Reviewing minibinder substitutions against a putative flavoprotein

The target is a putative flavoprotein from Cytophagales.

Target sequence: MITIISGTNRQDSVTYQMALLYQRKLKEKGFHASILDLKELPHDFAFSALYENTGKSEGFNRLISPLKDSTKLILVTPEYNGSFPGVIKTFLDGLQFPNGVKGKMVALVGLSSGSQGAVLATSHLADIFGYLGATVLPLRARMPFIDKHFQNGEIINDNEYAKYNDLIDLQIANIIAF

Starting binder sequence: SREERLSPSFQEKFFEFFDYFFFNSDDGEGLSRLVKAFIKFLEGEITTEELIAVVEEIAKDDPELRRLAEKLV

Here is the predicted structure of the unmutated complex.
């Protein structure tokens, strides 16, 4: 079982549309994936549902329910302030010990409007997932200038960005093979 | 073997080569060959030696690619 995490709480995000693209490509190969959209984190989660309250939020427990049976995670993250959005860290802090990602494979997909493709964001996340006991897939997709080349949930097939379809296909094949 | 194909150490070295080639080369035909070869390798259709041969052919005229390719041997 595969869960795709849309790593932002932004409305109508490119991150969510990329998660949908990965879901469609997996379905074409006969694999079902759930989307865990961090826009759906409960209201005031960081203040109401952590520490002694971890595991008590019904809204959070419903949101993360696909993780229980998932062996493979795909985390799609934009680049915010040189790293990943704070909502991803808050999400991870809400998982009960010894849970939620330990023993799972994690594939990282980094998106940026600029030139870096979220290289530092995915590097920071790899260290965190390693600490949590996940295996991070060595292939990390870095997709710079995403706003110019990704529209309506599809990579625009221009000469400059067409190779990113091959990158995505390679990463999906790698995820499936693991 | 499956363990070899999925080895983090081998994949890390391969993707160091791949990442450099992907971002620094204009060889679209070579990229297509490399992607197809690695997918076949993941699916067990070609051996590690056959994959390395594709990598070496792509790298033959670029000293930095050759340096990265040598890490796979």
């Amino acid at each position: 079982m595969i869960t795709i995490i849309s790593g932002t709480n932004r409305q109508d995000s490119v991150t969510y549309q990329m998660a949908l693209l990965y879901q469609r490509k997996l379905k074409e190969k006969g694999f079902h994936a759930s989307i865990l959209d961090l826009k759906e984190l409960p209201h005031d989660f960081a203040f109401s549902a952590l520490y002694e309250n971890t595991g008590k939020s019904e809204g959070f427990n419903r949101l993360i329910s696909p993780l229980k049976d998932s062996t493979k995670l795909i985390l799609v993250t934009p680049e915010y302030n040189g790293s990943f959005p704070g909502v991803i860290k808050t999400f991870l802090d809400g998982l009960q010990f010894p849970n939620g990602v330990k023993g799972k494979m994690v594939a990282l997909v980094g998106l940026s409007s600029g030139s870096q493709g979220a290289v530092l964001a995915t590097s920071h996340l790899a260290d965190i997932f390693g600490y949590l006991g996940a295996t991070v897939l060595p292939l990390r997709a870095r997709m710079p200038f995403i706003d110019k080349h990704f529209q309506n949930g599809e990579i625009i097939n221009d000469n400059e960005y067409a190779k990113y379809n091959d990158l995505i296909d390679l990463q999906i094949a790698n995820i499936i093979a693991f | 073997s499956r363990e070899e194909r999925l080895s983090p150490s081998f994949q890390e070295k391969f993707f160091e080569f791949f990442d450099y080639f992907f971002f620094n080369s204009d060889d679209g035909e070579g990229l297509s060959r490399l992607v197809k070869a690695f997918i076949k390798f993941l699916e067990g259709e070609i051996t590690t030696e056959e994959l390395i041969a594709v990598v070496e052919e792509i790298a033959k005229d670029d000293p930095e690619l050759r340096r990265l390719a040598e890490k796979l041997v």

Every structure and effect on binding described here is a prediction model's estimate, presumably reasonable but not measured.

The first variant changes the binder's Arg2 to Tyr, Gln11 to Met and Phe22 to Leu. In the starting design, the initial reference, Arg2 grazes target Ala177 and Phe178, Gln11 meets target Pro138 and hydrogen-bonds to Asn174, and Phe22 lies against target Lys163, Tyr164 and Leu167. Computed binding goes down sharply. Met11 lacks the hydrogen bond, Leu22 misses Tyr164, and Tyr2 only brushes Ala177. Either of the first two losses could be costly, but they cannot be separated here.

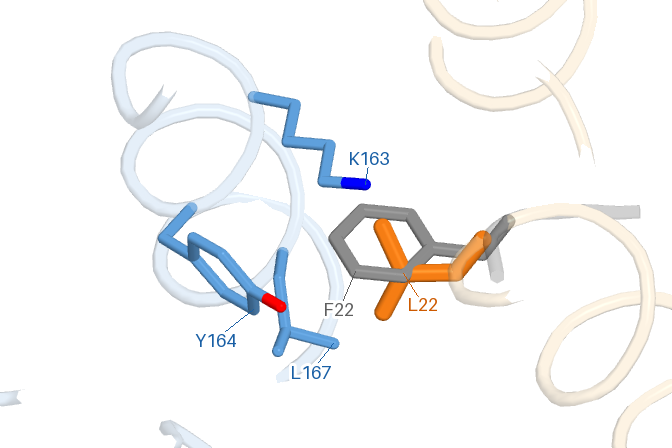
Phe22 to Leu, with the old side chain gray, the new one orange, and target Lys163, Tyr164 and Leu167 blue. In every panel, a dashed line is a polar contact in that particular model; the discussion ignores those that don't recur across predictions.

Again from the starting design, Leu6 goes to Phe, Gln11 to Phe and Phe15 to Tyr. Leu6, in the first helix, touches target Ala177 and Phe178. In the second, Gln11 bonds to target Asn174 and Phe15 covers target Pro138 and Leu139. This variant comes out behind in the prediction. Phe6 and Tyr15 keep their partners, and Tyr15 takes over hydrogen bonding to Asn174, but that may not compensate for the faint contact Phe11 makes.

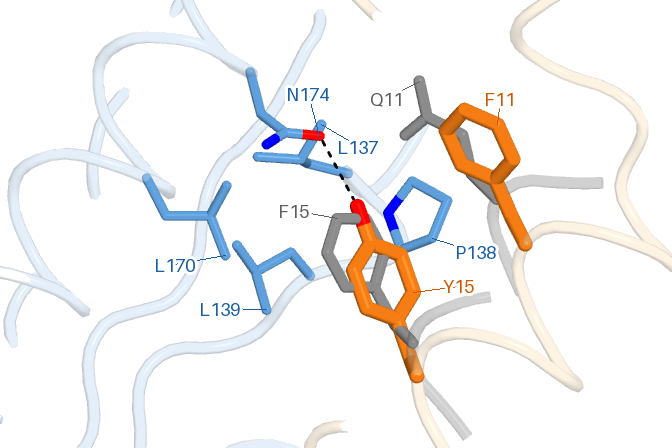
Phe15 to Tyr and Gln11 to Phe beside target Pro138, Leu139 and Asn174.

In the binder's third helix, Ser32 goes to Arg, Val35 to Ala and Phe38 to Met. Ser32 has no lasting partner, Val35 touches target Asp166, and Phe38 touches target Leu170. The modelled interaction gets stronger, and this variant becomes the reference. Arg32 forms a salt bridge with Asp166, Ala35 makes only light contact, and Met38 stays on Leu170. Binder Phe15 and Ile39 also gain contacts. The charge pair is a plausible cause, though none of the substitutions is tested alone.

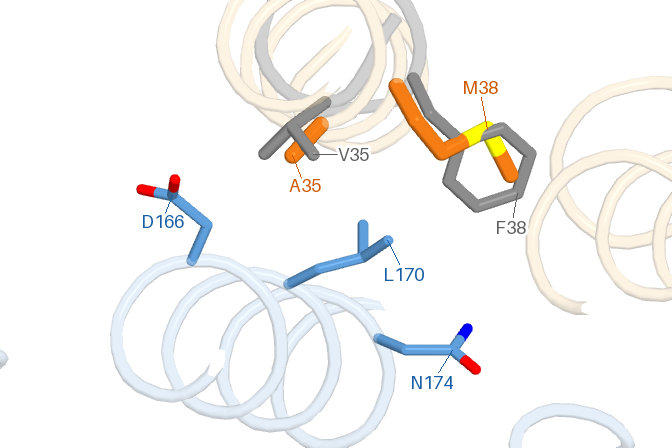
Val35 to Ala and Phe38 to Met near target Asp166, Leu170 and Asn174.

Leu42 to Gln alters a third-helix residue that rests against target Ala173, Asn174 and Ala177. The substitution is predicted to diminish binding. Gln42 leaves Ala173 and only skims the other two, probably because a polar amide is a poor partner for alanine methyl groups.

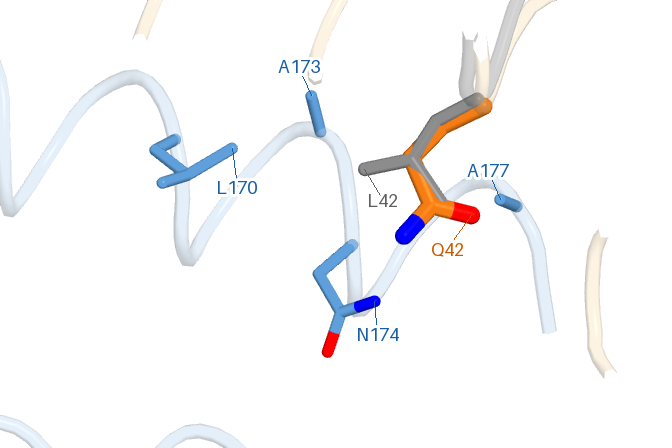
Leu42 to Gln facing target Ala173, Asn174 and Ala177.

Phe18 to Glu replaces a second-helix ring lying on target Leu170. The variant comes out far behind in the prediction. The binder can no longer be placed reliably, so there are no new contacts to interpret. The likely cost is that of putting a charge against a hydrophobic surface.

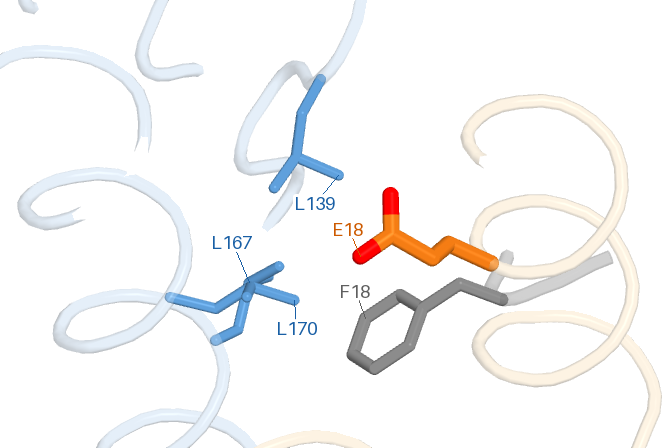
Phe18 to Glu with target Leu139, Leu167 and Leu170.

Leu42 to Glu puts an acid where the binder meets target Ala173, Asn174 and Ala177. The modelled interaction gets much weaker. The binder shifts, bringing Glu42 to target Leu137 and Phe178 and binder Glu12 to target Ser123 and Arg140, while Gln11 loses its bond to Asn174. Poor tolerance of a charge on the alanine patch may drive this rearrangement.

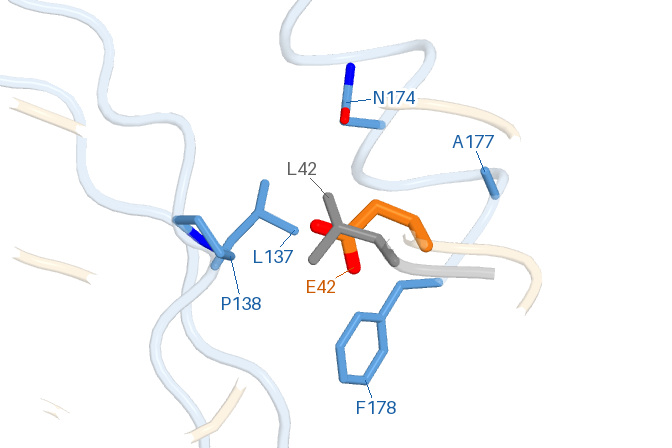
Leu42 to Glu near target Leu137, Asn174, Ala177 and Phe178, with the old binder overlaid on the new pose.

Phe22 to Ile exchanges the ring that contacts target Lys163, Tyr164 and Leu167 for a branched aliphatic group. Computed binding goes down steeply. Ile22 only grazes Lys163 and Leu167, and both the Tyr164 contact and a backbone hydrogen bond with Lys163 disappear. Hydrophobicity alone seems insufficient without the ring's reach and shape.

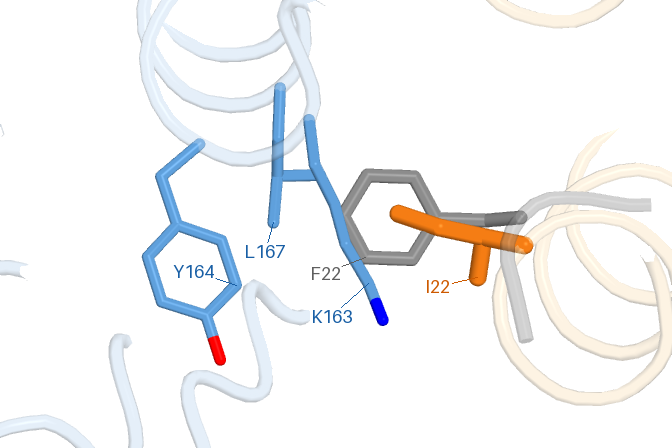
Phe22 to Ile beside target Lys163, Tyr164 and Leu167.

Glu45 to Lys reverses a charge in a binder loop that has no regular contact with the target. Computed binding is essentially unchanged, and the reference keeps Glu45. The lysine finds no partner either, which probably explains the indifference.

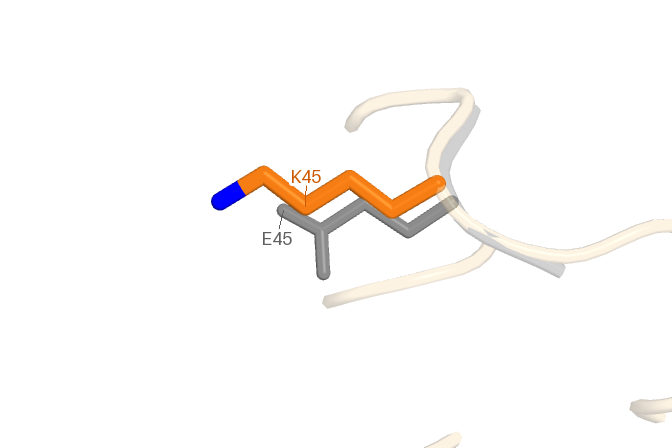
Glu45 to Lys, with no target residue near enough to show.

Met38 to Val shortens a binder side chain that touches target Leu170. This is predicted to diminish binding greatly. Val38 still reaches Leu170, but binder Phe15 loses target Pro138 and Asn174, and Arg32 sits less closely against target Asp166. A short, beta-branched residue may change how the helices seat, spreading the effect beyond its own contact.

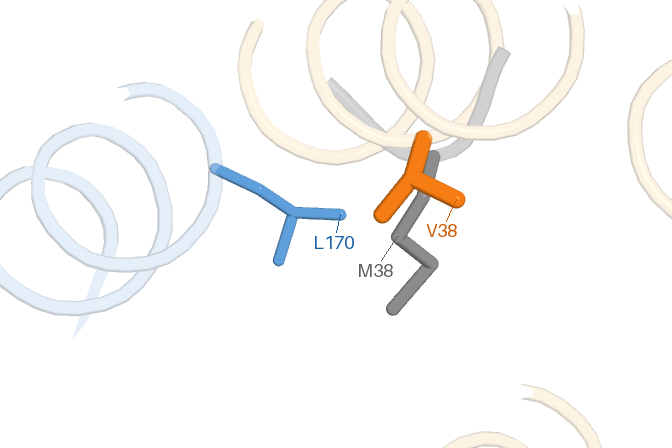
Met38 to Val next to target Leu170.

The next variant takes Leu6 to Asn, Gln11 to Tyr and Leu42 to Lys. On the target, Leu6 touches Ala177, Gln11 bonds to Asn174, and Leu42 meets both of these and Ala173. It falls far behind the reference in the prediction. Asn6 and Tyr11 disengage, Lys42 retains only Asn174, and binder Glu12 and Phe15 lose contacts too. Removing hydrophobic cover along with the hydrogen bond probably loosens this end of the interface.

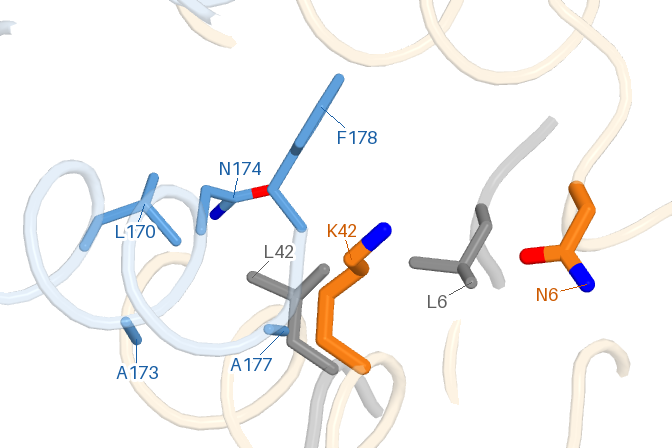
Leu42 to Lys and Leu6 to Asn around target Ala173, Asn174, Ala177 and Phe178.

Pro8 to Leu changes a residue early in the binder's second helix that has no consistent target partner. The substitution is predicted to boost binding and is carried into the reference. Leu8 settles against target Pro138 and Phe178, and binder Leu6 regains an earlier contact with Phe178. The gain likely comes from extending the hydrophobic interface, although removing proline may also affect the backbone.

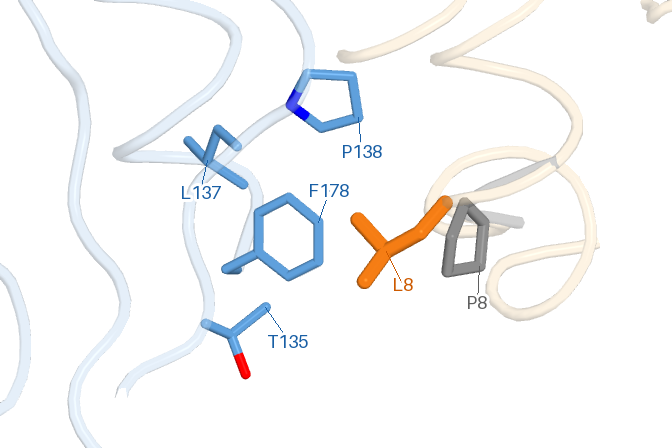
Pro8 to Leu near target Thr135, Leu137, Pro138 and Phe178.

Leu42 to Phe enlarges the binder residue over target Ala173, Asn174 and Ala177. The modelled interaction gets weaker. Phe42 picks up target Leu170 but gives up Ala173, suggesting that this patch favors leucine's shape as well as its nonpolar character.

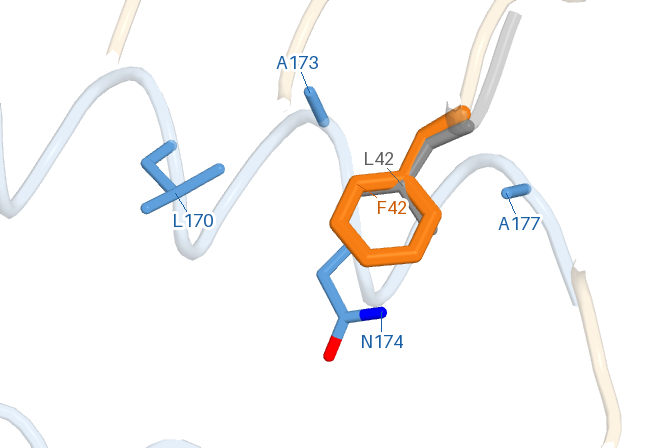
Leu42 to Phe with target Leu170, Ala173, Asn174 and Ala177.

Gln11 to Tyr, Asp19 to Gln and Ile39 to Leu come together. Gln11 bonds to target Asn174, Asp19 forms a salt bridge with target Arg142, and Ile39 spans target Asp169, Leu170 and Ala173. Computed binding goes down by a wide margin. Tyr11 moves to target Phe178, Gln19 keeps only glancing contacts, and Leu39 holds just Leu170. The lost hydrogen bond, charge pair and packing could each contribute.

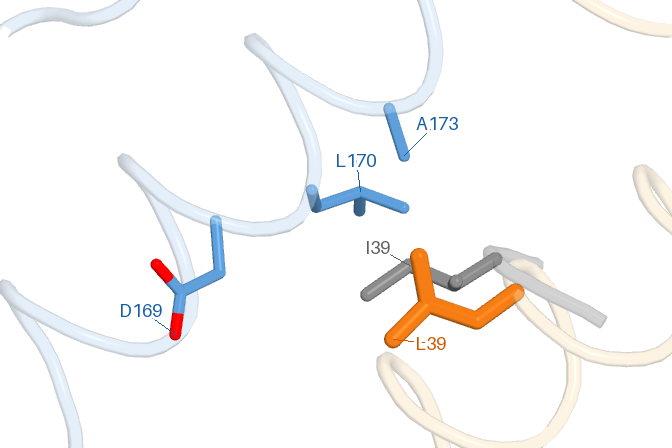
Ile39 to Leu facing target Asp169, Leu170 and Ala173.

Phe22 to Glu places an acid where the binder's ring meets target Lys163, Tyr164 and Leu167. The prediction puts this variant far behind. Glu22 abandons those residues for a salt bridge with target Arg142, which binder Phe23 stops touching. The new charge pair apparently cannot replace the aromatic packing.

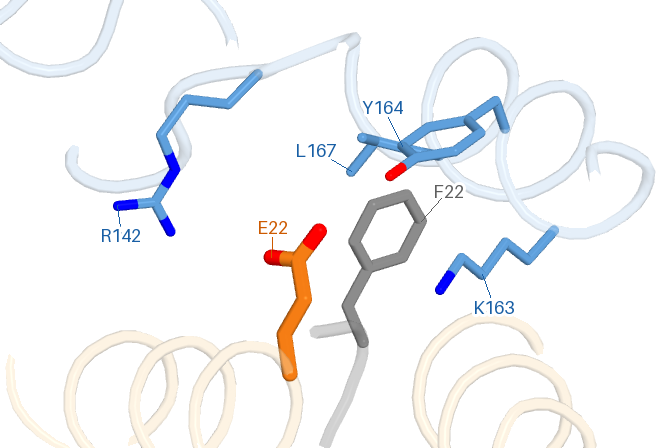
Phe22 to Glu among target Arg142, Lys163, Tyr164 and Leu167.

Along the second helix, Gln11 goes to Thr, Phe18 to Leu and Phe23 to His. Their target partners are Pro138 and Asn174 for Gln11, Leu170 for Phe18, and Arg142 and Pro144 for Phe23. The modelled interaction becomes far weaker. Thr11 keeps Pro138 without bonding to Asn174, Leu18 makes only faint contacts, and His23 hydrogen-bonds to Arg142 but leaves Pro144. Each replacement is smaller, so lost reach may be the shared problem.

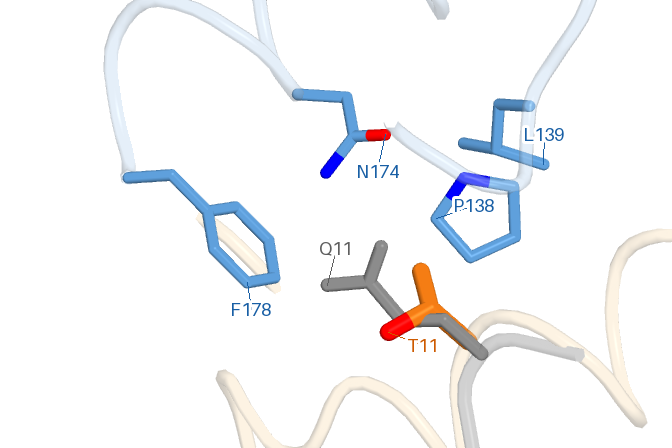
Gln11 to Thr near target Pro138, Leu139, Asn174 and Phe178.

Leu31 to Thr alters a third-helix residue that leans on target Lys163. The variant comes out about level in the prediction, and Leu31 stays. Thr31 hardly reaches the lysine, so this contact appears to contribute little.

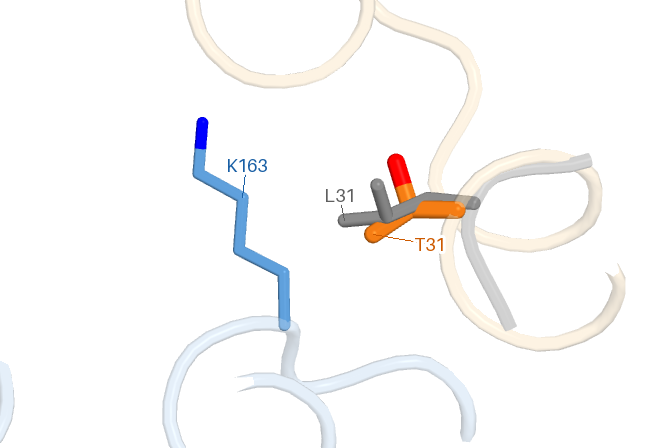
Leu31 to Thr beside target Lys163.

Another variant changes Gln11 to Met, Phe15 to Trp and Leu31 to Phe. Gln11 bonds to target Asn174, Phe15 covers target Pro138 and Leu139, and Leu31 touches target Lys163. Together they are predicted to diminish binding severely. Trp15 adds target Arg140 and a hydrogen bond to the Pro138 backbone, and Phe31 adds target Asp166. However, Met11 trades its position's partners for target Phe178, and binder Leu6 loses target Ala177. Those losses may outweigh the additions, or the larger rings may fit poorly.

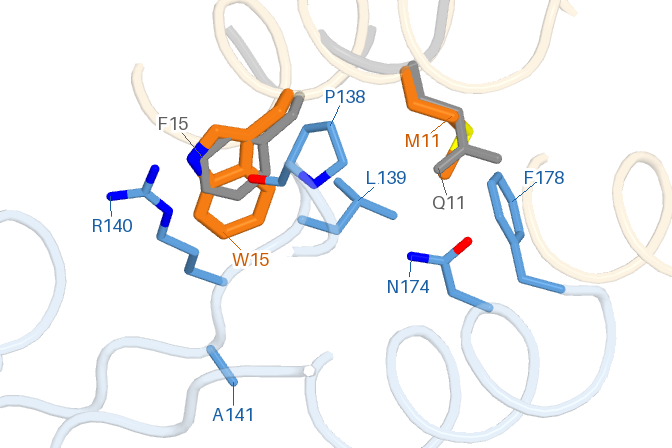
Phe15 to Trp and Gln11 to Met around target Pro138, Leu139, Arg140, Asn174 and Phe178.

Phe22 to Leu is combined with Arg32 to Tyr and Leu42 to Ile. Phe22 contacts target Lys163, Tyr164 and Leu167, Arg32 pairs with target Asp166, and Leu42 covers target Ala173, Asn174 and Ala177. Computed binding goes down. Leu22 keeps the backbone hydrogen bond but loses Leu167, Tyr32 touches Asp166 without a salt bridge, and Ile42 retains only Asn174. Any of these could account for the decline.

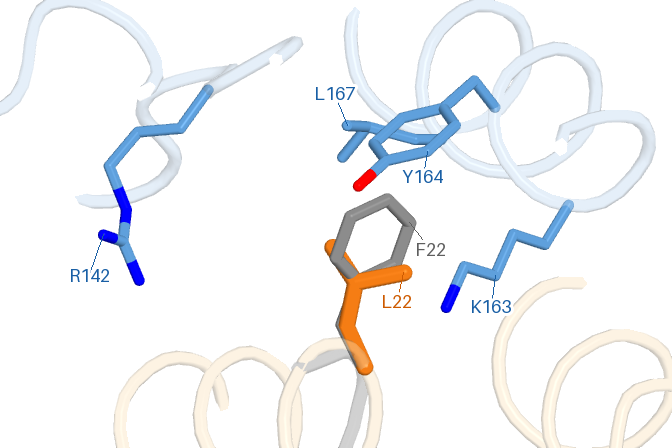
Phe22 to Leu with target Arg142, Lys163, Tyr164 and Leu167.

The best design overall carries Pro8 to Leu, Ser32 to Arg, Val35 to Ala and Phe38 to Met. It comes out far ahead of the starting design in the prediction, with a confidently modelled interface.

Final binder sequence: SREERLSLSFQEKFFEFFDYFFFNSDDGEGLRRLAKAMIKFLEGEITTEELIAVVEEIAKDDPELRRLAEKLV

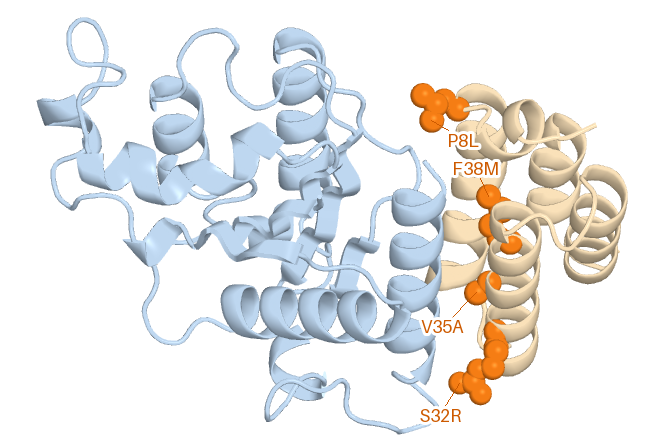
The final complex, with the target pale blue, the binder pale orange and the substituted side chains as orange spheres.

The predictions favor a binder that lays closely fitted hydrophobic side chains along the target helix from Lys163 to Ala177 and over the loop around Pro138. Single substitutions give the clearest support to the binder's Phe22 against target Lys163, Tyr164 and Leu167, its Phe18 and long, flexible Met38 against target Leu170, its Leu42 on the target's alanine patch, and its Leu8 against target Pro138 and Phe178. Binder Leu6, Phe15, Phe23 and Ile39 complete this surface, though they are only varied in combination.

The favored polar contacts are binder Gln11 with target Asn174, binder Asp19 with target Arg142, and binder Arg32 with target Asp166, again on evidence from combined substitutions. Binder positions 31 and 45 appear tolerant. The predictions argue against acids at binder positions 18, 22 and 42, beta-branched replacements at 22 and 38, and a polar or aromatic residue at 42. They also discourage accepting a new hydrogen bond or salt bridge at the expense of the packing already in place.